# Designing a nanobody against a DUF192 domain-containing protein

The target was a DUF192 domain-containing protein from Synechococcales: MNPPISNRLARWGALQACLLTLATAVGADQRAPSEPPQFLPIEAEWCLEPAAITTPPAATPCLQLEVPRTPRQYAWGMMGRPPLGALRGMWFRFEPASPVSFWMHRTLVPLDMVFLRGGRVIAIEASAPPCPRLPCPSYGPAEPADGVVELDGGEAERLGIRLGSAAALRWRGTSGRPDQGLASGSRHLSESQPAGPASTSSPPS

The starting nanobody, numbered sequentially along its chain, was: QVQLVESGGALVQPGGSLRLSCAASGFTGRIRAMRWYRQAPGKEREWVAGMTVSTGTTSYEDSVKGRFTISRDDARNTVYLQMNSLKPEDTAVYYCNVTIDKMYWGQGTQVTVSS

Predicted starting complex, target first:
């Protein structure tokens, strides 16, 4: 005599309904307010020098650069951004040249970080991975930087941007007086681990 | 919590030598970059020397090249600055700076070069 089959089907149906209800309720109730990613005007460009082995550019490629200007824009940076696309980036300026500490907290895609000083590339962090949860590593050269250009991961290699490459960045149609920027080079805002006063503060005098 | 403790600052005659130390503690993970800064009275803080740990690459401000050497002891999490051929212009408070998860600053050590 076979055991009754009807009890097995009832048990599985009840378990599936409970799991679906919990998943739906948690997802709907746990959504926290957040600000959308920032999209800044393209205000600068970096026209690349031809590489010795490049093929086949009809014209010199120019990166089109968004430029943060306010402390909030510096802190927000590329958080929540989808891929920038070819020849697109964000240019962070630091006046005077400062120690910089960049991270990938709340970024969605790998980024190249191109560190600049005196019109030259001084370091490249290639394809830094997204960091969805703290703690996140920070990136930055030991030498002071006066700029950082963030690109989609792999773009620096594709475009032939190397250590020592000339970085002739210029304003598009605007005589840009440099805003003051951040002294320490912190660029991503985080509630848990702000790179603010602790990493940017001057030593006591 | 991360702590940086500089030591080795002293009064020294021109042409003398000092070795500064910066002991780092209170963290997990790895130091990624190490730096020395200095601030003379009435002047802005200036970068002196740096090391990128992953590559071992060192760099120096022009005024100290050939006289100063940055180094490290990974076992002790300590950064050093060997300062040779000291000049009165090297008189400053010297600060250690490291990158781990973020940048951290030490409290500084006084170096005085007096003729």
């Amino acid at each position: 005599m076979n055991p009754p089959i009807s009890n097995r089907l009832a048990r599985w149906g009840a378990l599936q309904a409970c799991l679906l209800t919990l998943a739906t309720a948690v997802g709907a109730d746990q959504r926290a307010p957040s600000e959308p990613p920032q999209f800044l005007p393209i205000e600068a460009e970096w026209c690349l020098e031809p590489a010795a082995i490049t093929t086949p550019p009809a014209a010199t490629p120019c990166l089109q650069l968004e430029v943060p200007r306010t402390p909030r824009q510096y802190a927000w940076g590329m958080m929540g951004r989808p891929p920038l696309g070819a020849l697109r980036g964000m240019w962070f300026r630091f006046e005077p040249a400062s120690p910089v500490s960049f991270w990938m907290h709340r970024t969605l895609v790998p980024l190249d970080m191109v560190f600049l000083r005196g019109g030259r590339v001084i370091a490249i962090e290639a394809s830094a991975p997204p960091c969805p949860r703290l703690p996140c590593p920070s990136y930055g050269p030991a030498e002071p930087a006066d700029g950082v250009v963030e690109l989609d991961g792999g773009e620096a290699e594709r475009l032939g941007i190397r250590l020592g490459s000339a970085a002739a960045l210029r304003w598009r149609g605007t005589s840009g007086r440099p805003d003051q920027g951040l002294a320490s080079g912190s660029r991503h805002l985080s509630e848990s681990q702000p790179a603010g006063p602790a990493s940017t503060s001057s030593p006591p005098s | 919590q991360v702590q940086l403790v500089e030591s080795g600052g002293a009064l020294v005659q021109p042409g003398g030598s000092l070795r500064l130390s910066c002991a780092a503690s209170g963290f997990t993970g790895r130091i990624r970059a190490m730096r020395w800064y200095r601030q003379a009275p009435g002047k802005e803080r200036e970068w002196v020397a740096g090391m990128t740990v992953s590559t071992g690459t060192t760099s120096y401000e022009d005024s100290v090249k050939g006289r100063f050497t940055i180094s490290r002891d990974d076992a002790r999490n300590t950064v050093y600055l060997q300062m040779n051929s000291l000049k009165p212009e090297d008189t400053a408070v010297y600060y250690c700076n490291v990158t781990i998860d973020k940048m951290y600053w030490g409290q500084g050590t006084q170096v005085t070069v007096s003729s």

All structures and changes in binding described here were computed, not measured in the laboratory.

## 1. Arg35Ser + Gly50Arg

The first variant was a far poorer predicted binder than the starting design. In that design, Arg35 of CDR1 lay against target Pro99 and Ala142 and hydrogen-bonded to the backbone of Pro141 and Ala142, while Gly50 of CDR2 just grazed Ala142. The variant could not be placed reliably on the target. Serine may have been too short to replace arginine, or the new arginine may have crowded the interface.

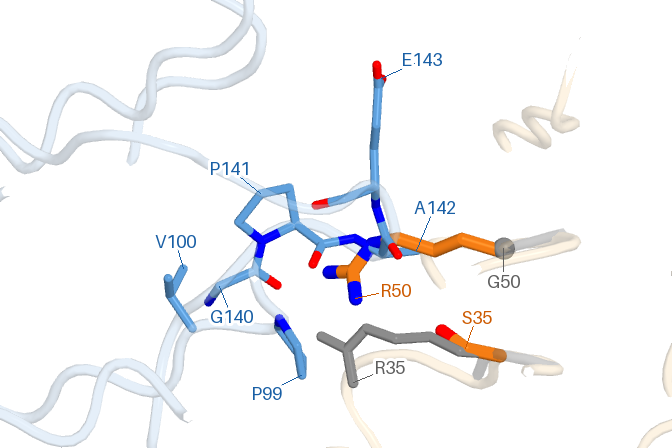
Arg35Ser + Gly50Arg laid onto the earlier pose near target Pro99, Pro141 and Ala142, with old side chains gray, new ones orange and target residues blue. Dashes in these pictures mark polar contacts in a single prediction; some don't hold up in repeat predictions, and the text doesn't count them.

## 2. Ala33Val

This CDR1 mutation gave a better predicted binder. Alanine and valine both rested against target Ala142, so the partner stayed the same. Valine's two extra carbons probably filled the space beside that small, nonpolar residue more snugly. The variant became the incumbent, the design on which the next mutations were made.

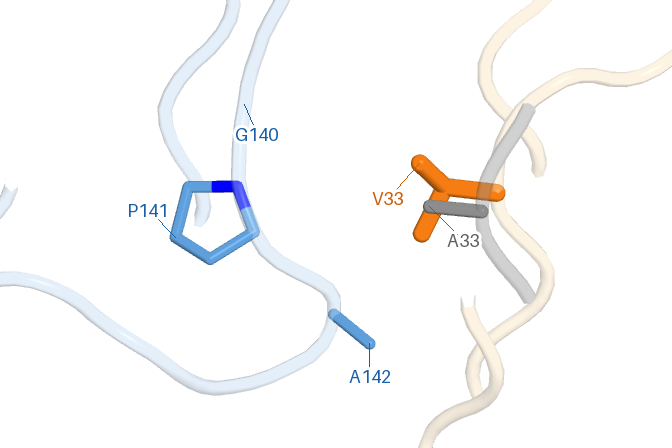
Ala33Val beside target Gly140, Pro141 and Ala142.

## 3. Val33Ile + Met51Val

Together, these made a poorer predicted binder. Isoleucine reached beyond target Ala142 to Gly140 and Pro141, while CDR2 position 51 only skimmed Ala142 with either side chain. The nanobody moved, bringing its Trp47 against target Ala142 and its Thr99 against Ser138, but giving up contacts with target Val100 and Pro203. This variant could not separate the two mutations' effects, and neither was kept.

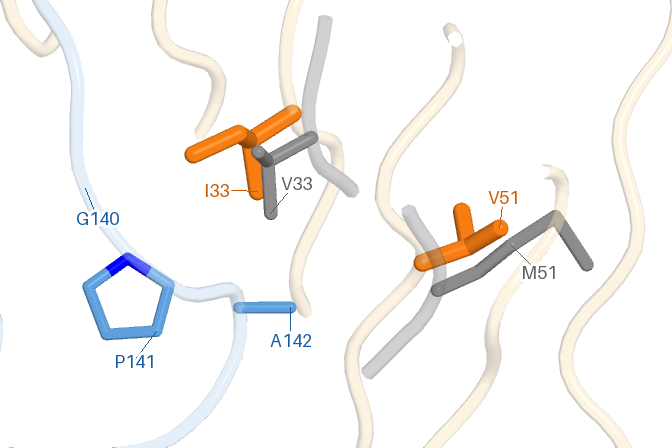
Val33Ile + Met51Val near target Gly140, Pro141 and Ala142.

## 4. Met103Asn

Asparagine at this CDR3 position produced a better predicted binder. Methionine had lain across target Pro99, Val100 and Ser101; the shorter amide instead hydrogen-bonded to the backbone of Pro99. Elsewhere, the nanobody's Arg32, Trp47 and Thr99 gained contact with target Pro137, Ala142 and Ser138, respectively, while its Tyr95 left Pro203. Exposed loop backbone offers polar partners, which may explain why a small hydrogen-bonding group suited this spot. Asn103 joined Val33 in the incumbent.

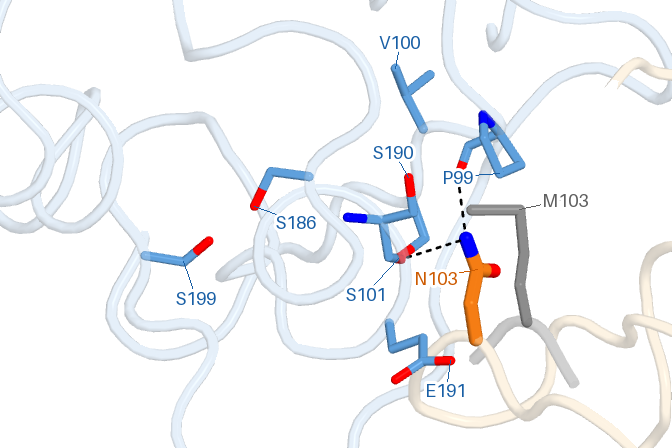
Met103Asn beside target Pro99, Val100 and Ser101.

## 5. Asn97Arg + Asp101Ser

A much poorer predicted binder came of this CDR3 pair, with no dependable placement on the target. Asn97 had made only glancing contact with target Pro99, and Asp101 had used its backbone to hydrogen-bond to target Ser138. Serine has the same backbone atoms, so the damage may have come from a change in loop shape or from arginine's bulk. The incumbent stood.

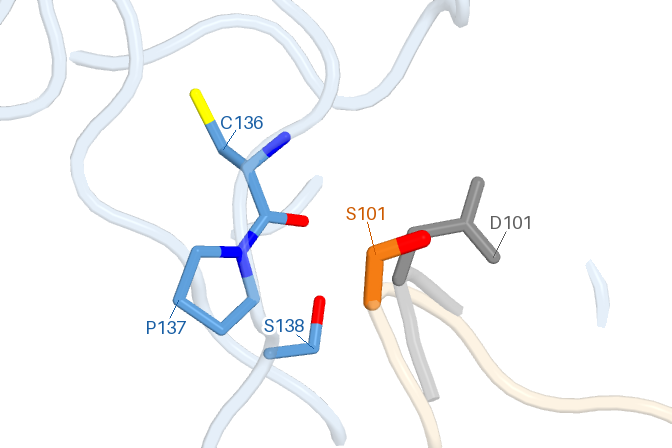
Asp101Ser laid onto the earlier pose near target Cys136, Pro137 and Ser138.

## 6. Val33Ile

Tested alone, isoleucine again gave a poorer predicted binder. As before, it touched target Gly140 and Pro141 as well as valine's partner, Ala142. Reaching more residues evidently did not mean fitting better. Alanine, valine and isoleucine together suggested a size optimum against this loop, and valine stayed.

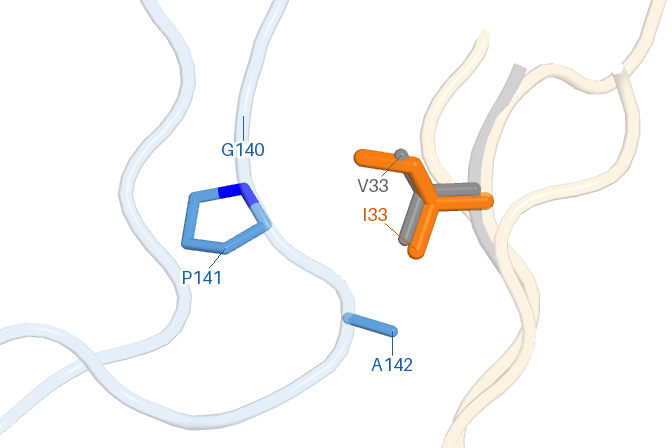
Val33Ile against target Gly140, Pro141 and Ala142.

## 7. Asn103Gln

This variant was a far poorer predicted binder than the incumbent. Glutamine kept the hydrogen bond to the backbone of target Pro99 and also leaned against that residue. But the nanobody repositioned: its Arg32 lost target Pro137, its Thr99 lost Ser138, and its Ile100 lost a backbone-to-backbone hydrogen bond with Ser138. One extra methylene seemed to preserve the local bond at the expense of the neighboring ones.

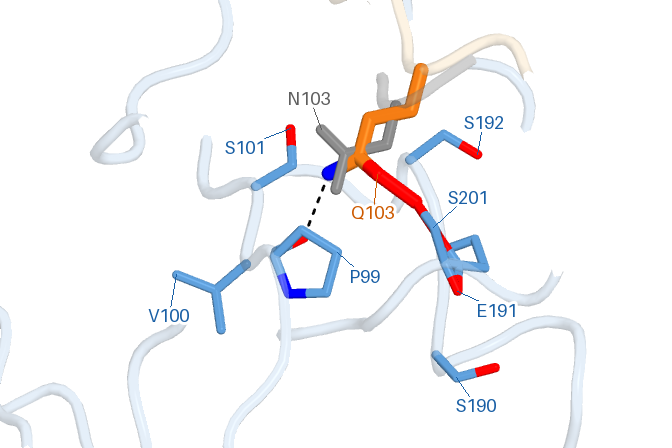
Asn103Gln next to target Pro99, Val100 and Ser101.

## 8. Arg35Gly + Asp101Leu

The pair yielded a much poorer predicted binder, for which no credible complex emerged. Glycine removed the CDR1 side chain that had rested on target Pro99 and bonded to the backbone of Pro141. Leucine put a hydrophobic group where CDR3 had hydrogen-bonded to target Ser138. Either could have been responsible, and both were dropped.

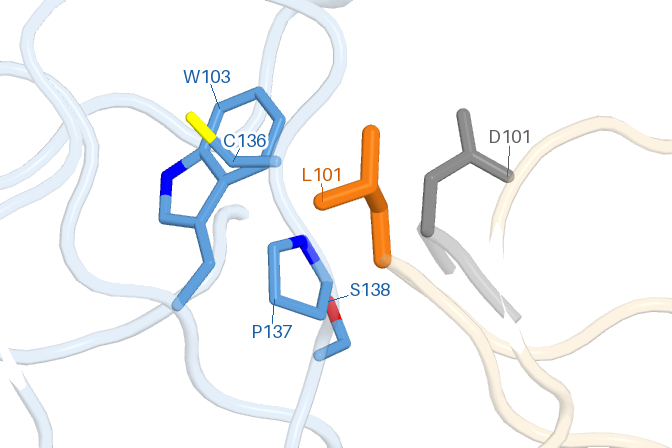
Asp101Leu laid onto the earlier pose near target Trp103, Pro137 and Ser138.

## 9. Ser54Arg

The result was a comparable predicted binder. Ser54 in CDR2 had no consistent partner, whereas arginine formed a salt bridge with Glu125 on a target strand, and the nanobody shifted. An exposed charge pair can cost as much in lost hydration and flexibility as it returns, which may be why it brought no clear gain. Serine was retained.

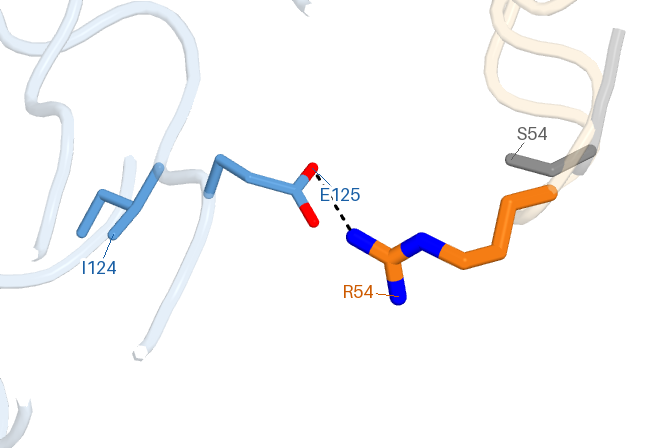
Ser54Arg near target Ile124 and Glu125.

## 10. Lys102Ser

Here the variant was neither a better nor a poorer predicted binder. Both side chains at this CDR3 position only brushed target Ser101 and Ser138. The nanobody adjusted its position, and its Asn103 came against target Ser101. Lysine's charge and length appeared dispensable, but the incumbent was left unchanged.

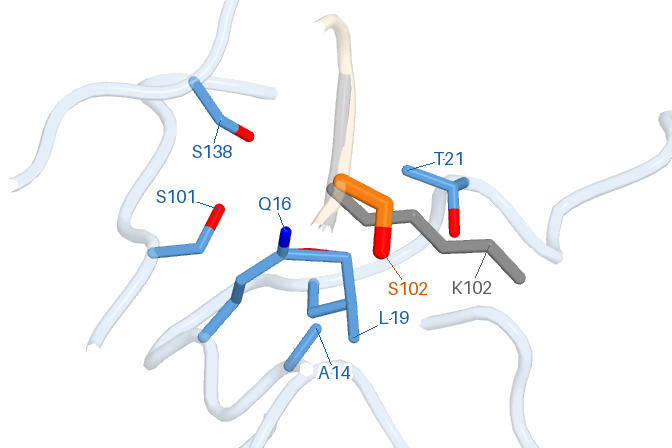
Lys102Ser near target Ser101 and Ser138, with the old binder laid onto the new pose.

## 11. Arg35Leu

This single mutation made a far poorer predicted binder, with no trustworthy binding position. Leucine might in principle have matched arginine's nonpolar contact with target Pro99, but it could not hydrogen-bond to the backbone of Pro141. With no second mutation to share the blame, this suggested that the site needed arginine's reach and hydrogen-bond donors, consistent with the earlier serine and glycine variants. Arg35 remained.

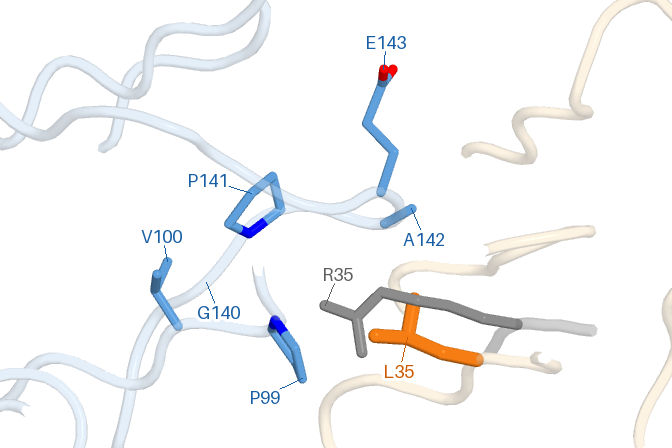
Arg35Leu between target Pro99 and the Gly140 to Glu143 stretch.

## 12. Thr57Ile + Thr58Ile

These CDR2 mutations gave a better predicted binder. Neither threonine had engaged the target consistently. Ile57 now settled against target Ala123 and Leu163, a nonpolar patch suited to a hydrocarbon side chain, while Ile58 still found no regular partner.

As the nanobody resettled, its Val33 moved from target Ala142 to Gly140, its Thr52 hydrogen-bonded to the backbone of Ala142, and its Ser54 bonded to Glu125. The contacts hinted at Ile57, but neither mutation was tested alone. Both entered the incumbent.

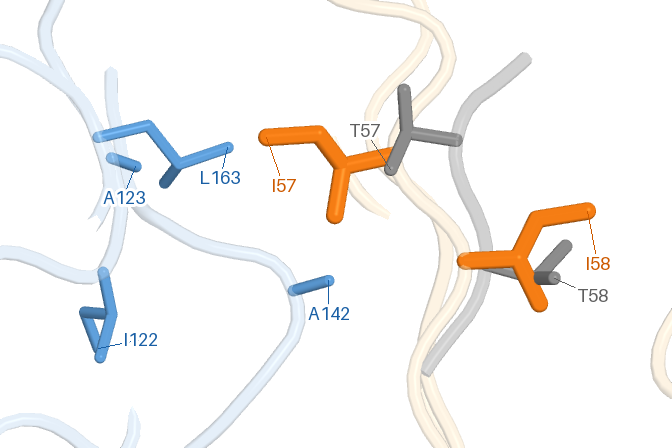
Thr57Ile + Thr58Ile near target Ile122, Ala123 and Leu163, with the old binder laid onto the new pose.

## 13. Arg32His + Lys102Leu

This combination was a much poorer predicted binder. In CDR1, histidine lay against target Pro137 just as arginine had. In CDR3, leucine exchanged lysine's faint contacts with target Ser101 and Ser138 for one with Ser192. The contacts did not explain so large a decline, and neither mutation was carried forward.

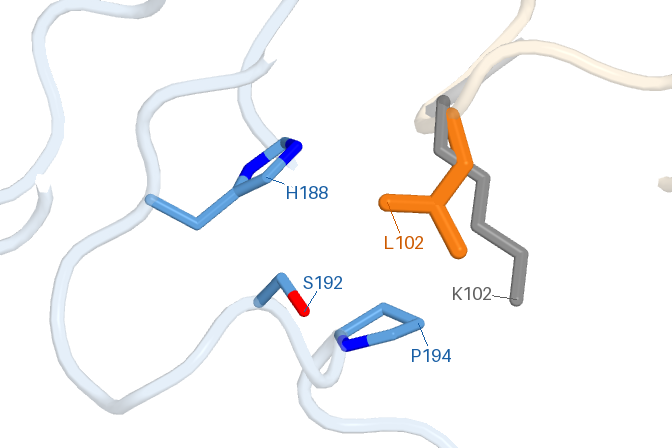
Lys102Leu near target His188, Ser192 and Pro194, with the old binder laid onto the new pose.

## 14. Asn103Asp

Aspartate left the nanobody a far poorer predicted binder. By now, Asn103 hydrogen-bonded to the backbone of target Pro99 and also touched and bonded to Ser199. Aspartate traded these for a hydrogen bond to target Ser101; the nanobody moved, and its Val33 lost target Gly140. Although similar in size, a carboxylate normally cannot donate a hydrogen bond to a backbone carbonyl, a likely reason for the loss. Asparagine was kept.

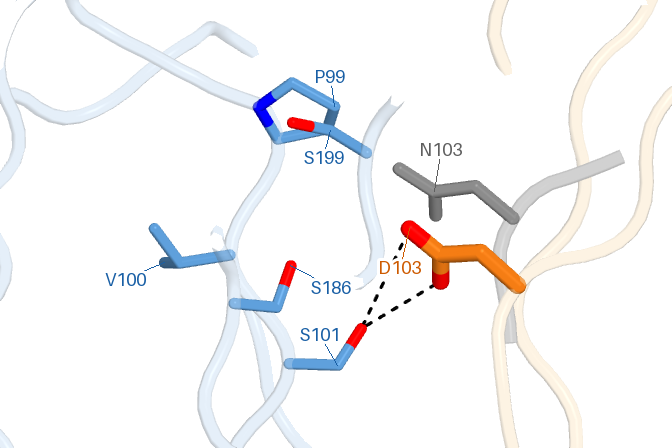
Asn103Asp near target Pro99, Ser101 and Ser199.

## 15. Gly50Asp + Ser54Leu

A far poorer predicted binder resulted, and its position on the target was unresolved. Aspartate introduced bulk and charge where Gly50 had grazed target Ala142, and leucine could not make Ser54's hydrogen bond to target Glu125. Either CDR2 change might have caused the decline, so the incumbent stood.

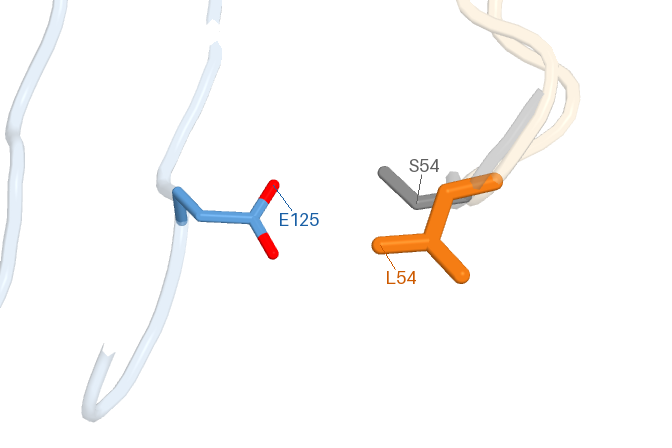
Ser54Leu laid onto the earlier pose beside target Glu125.

## What the predictions favored

The best design was variant 12, carrying Ala33Val + Thr57Ile + Thr58Ile + Met103Asn. It was a far better predicted binder than the start, with a confidently modelled interface.

Its sequence was: QVQLVESGGALVQPGGSLRLSCAASGFTGRIRVMRWYRQAPGKEREWVAGMTVSTGIISYEDSVKGRFTISRDDARNTVYLQMNSLKPEDTAVYYCNVTIDKNYWGQGTQVTVSS

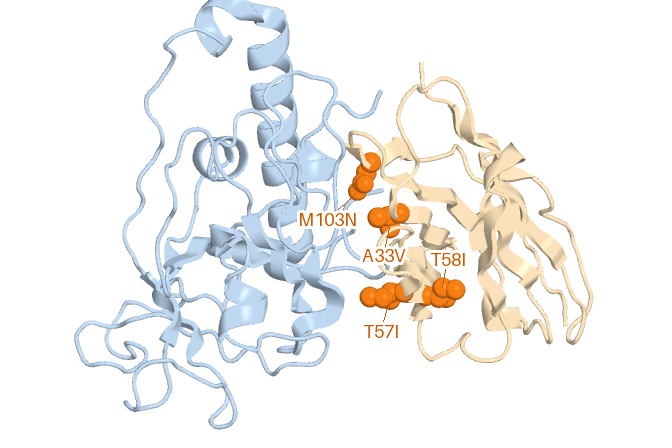
The final complex, with the target pale blue, the binder pale orange and the side chains that differ from the start as orange spheres.

The predictions favored side chains that could hydrogen-bond to the backbone of the target's proline-rich loops. The nanobody's Arg35 rested on target Pro99 and bonded to the backbone of Val100 and Pro141, and every variant that replaced it fared far worse. Position 103 called for a short, neutral amide to reach target Pro99 and Ser199, with asparagine preferred over methionine, glutamine and aspartate.

Nonpolar contacts were a matter of fit. Valine was favored over alanine and isoleucine at nanobody position 33, and the isoleucine pair at 57 and 58 was favored over threonines, with Ile57 covering target Ala123 and Leu163.

Around these, framework Tyr37 met target Pro99, framework Trp47 lay along target Ala142 to Pro144, and CDR1 Arg32 touched Pro137. CDR3 residues 99 to 101 held target Ser138, largely through their backbone, while CDR2 Thr52 and Ser54 bonded to target Ala142 and Glu125.

The predictions argued against removing the nanobody's Arg35, enlarging its Val33, or lengthening or charging its Asn103, and offered no reward for a salt bridge from position 54. They also suggested caution at Arg32, Gly50, Asn97 and Asp101, and with leucine at 54 or 102, although those changes were tested only in pairs.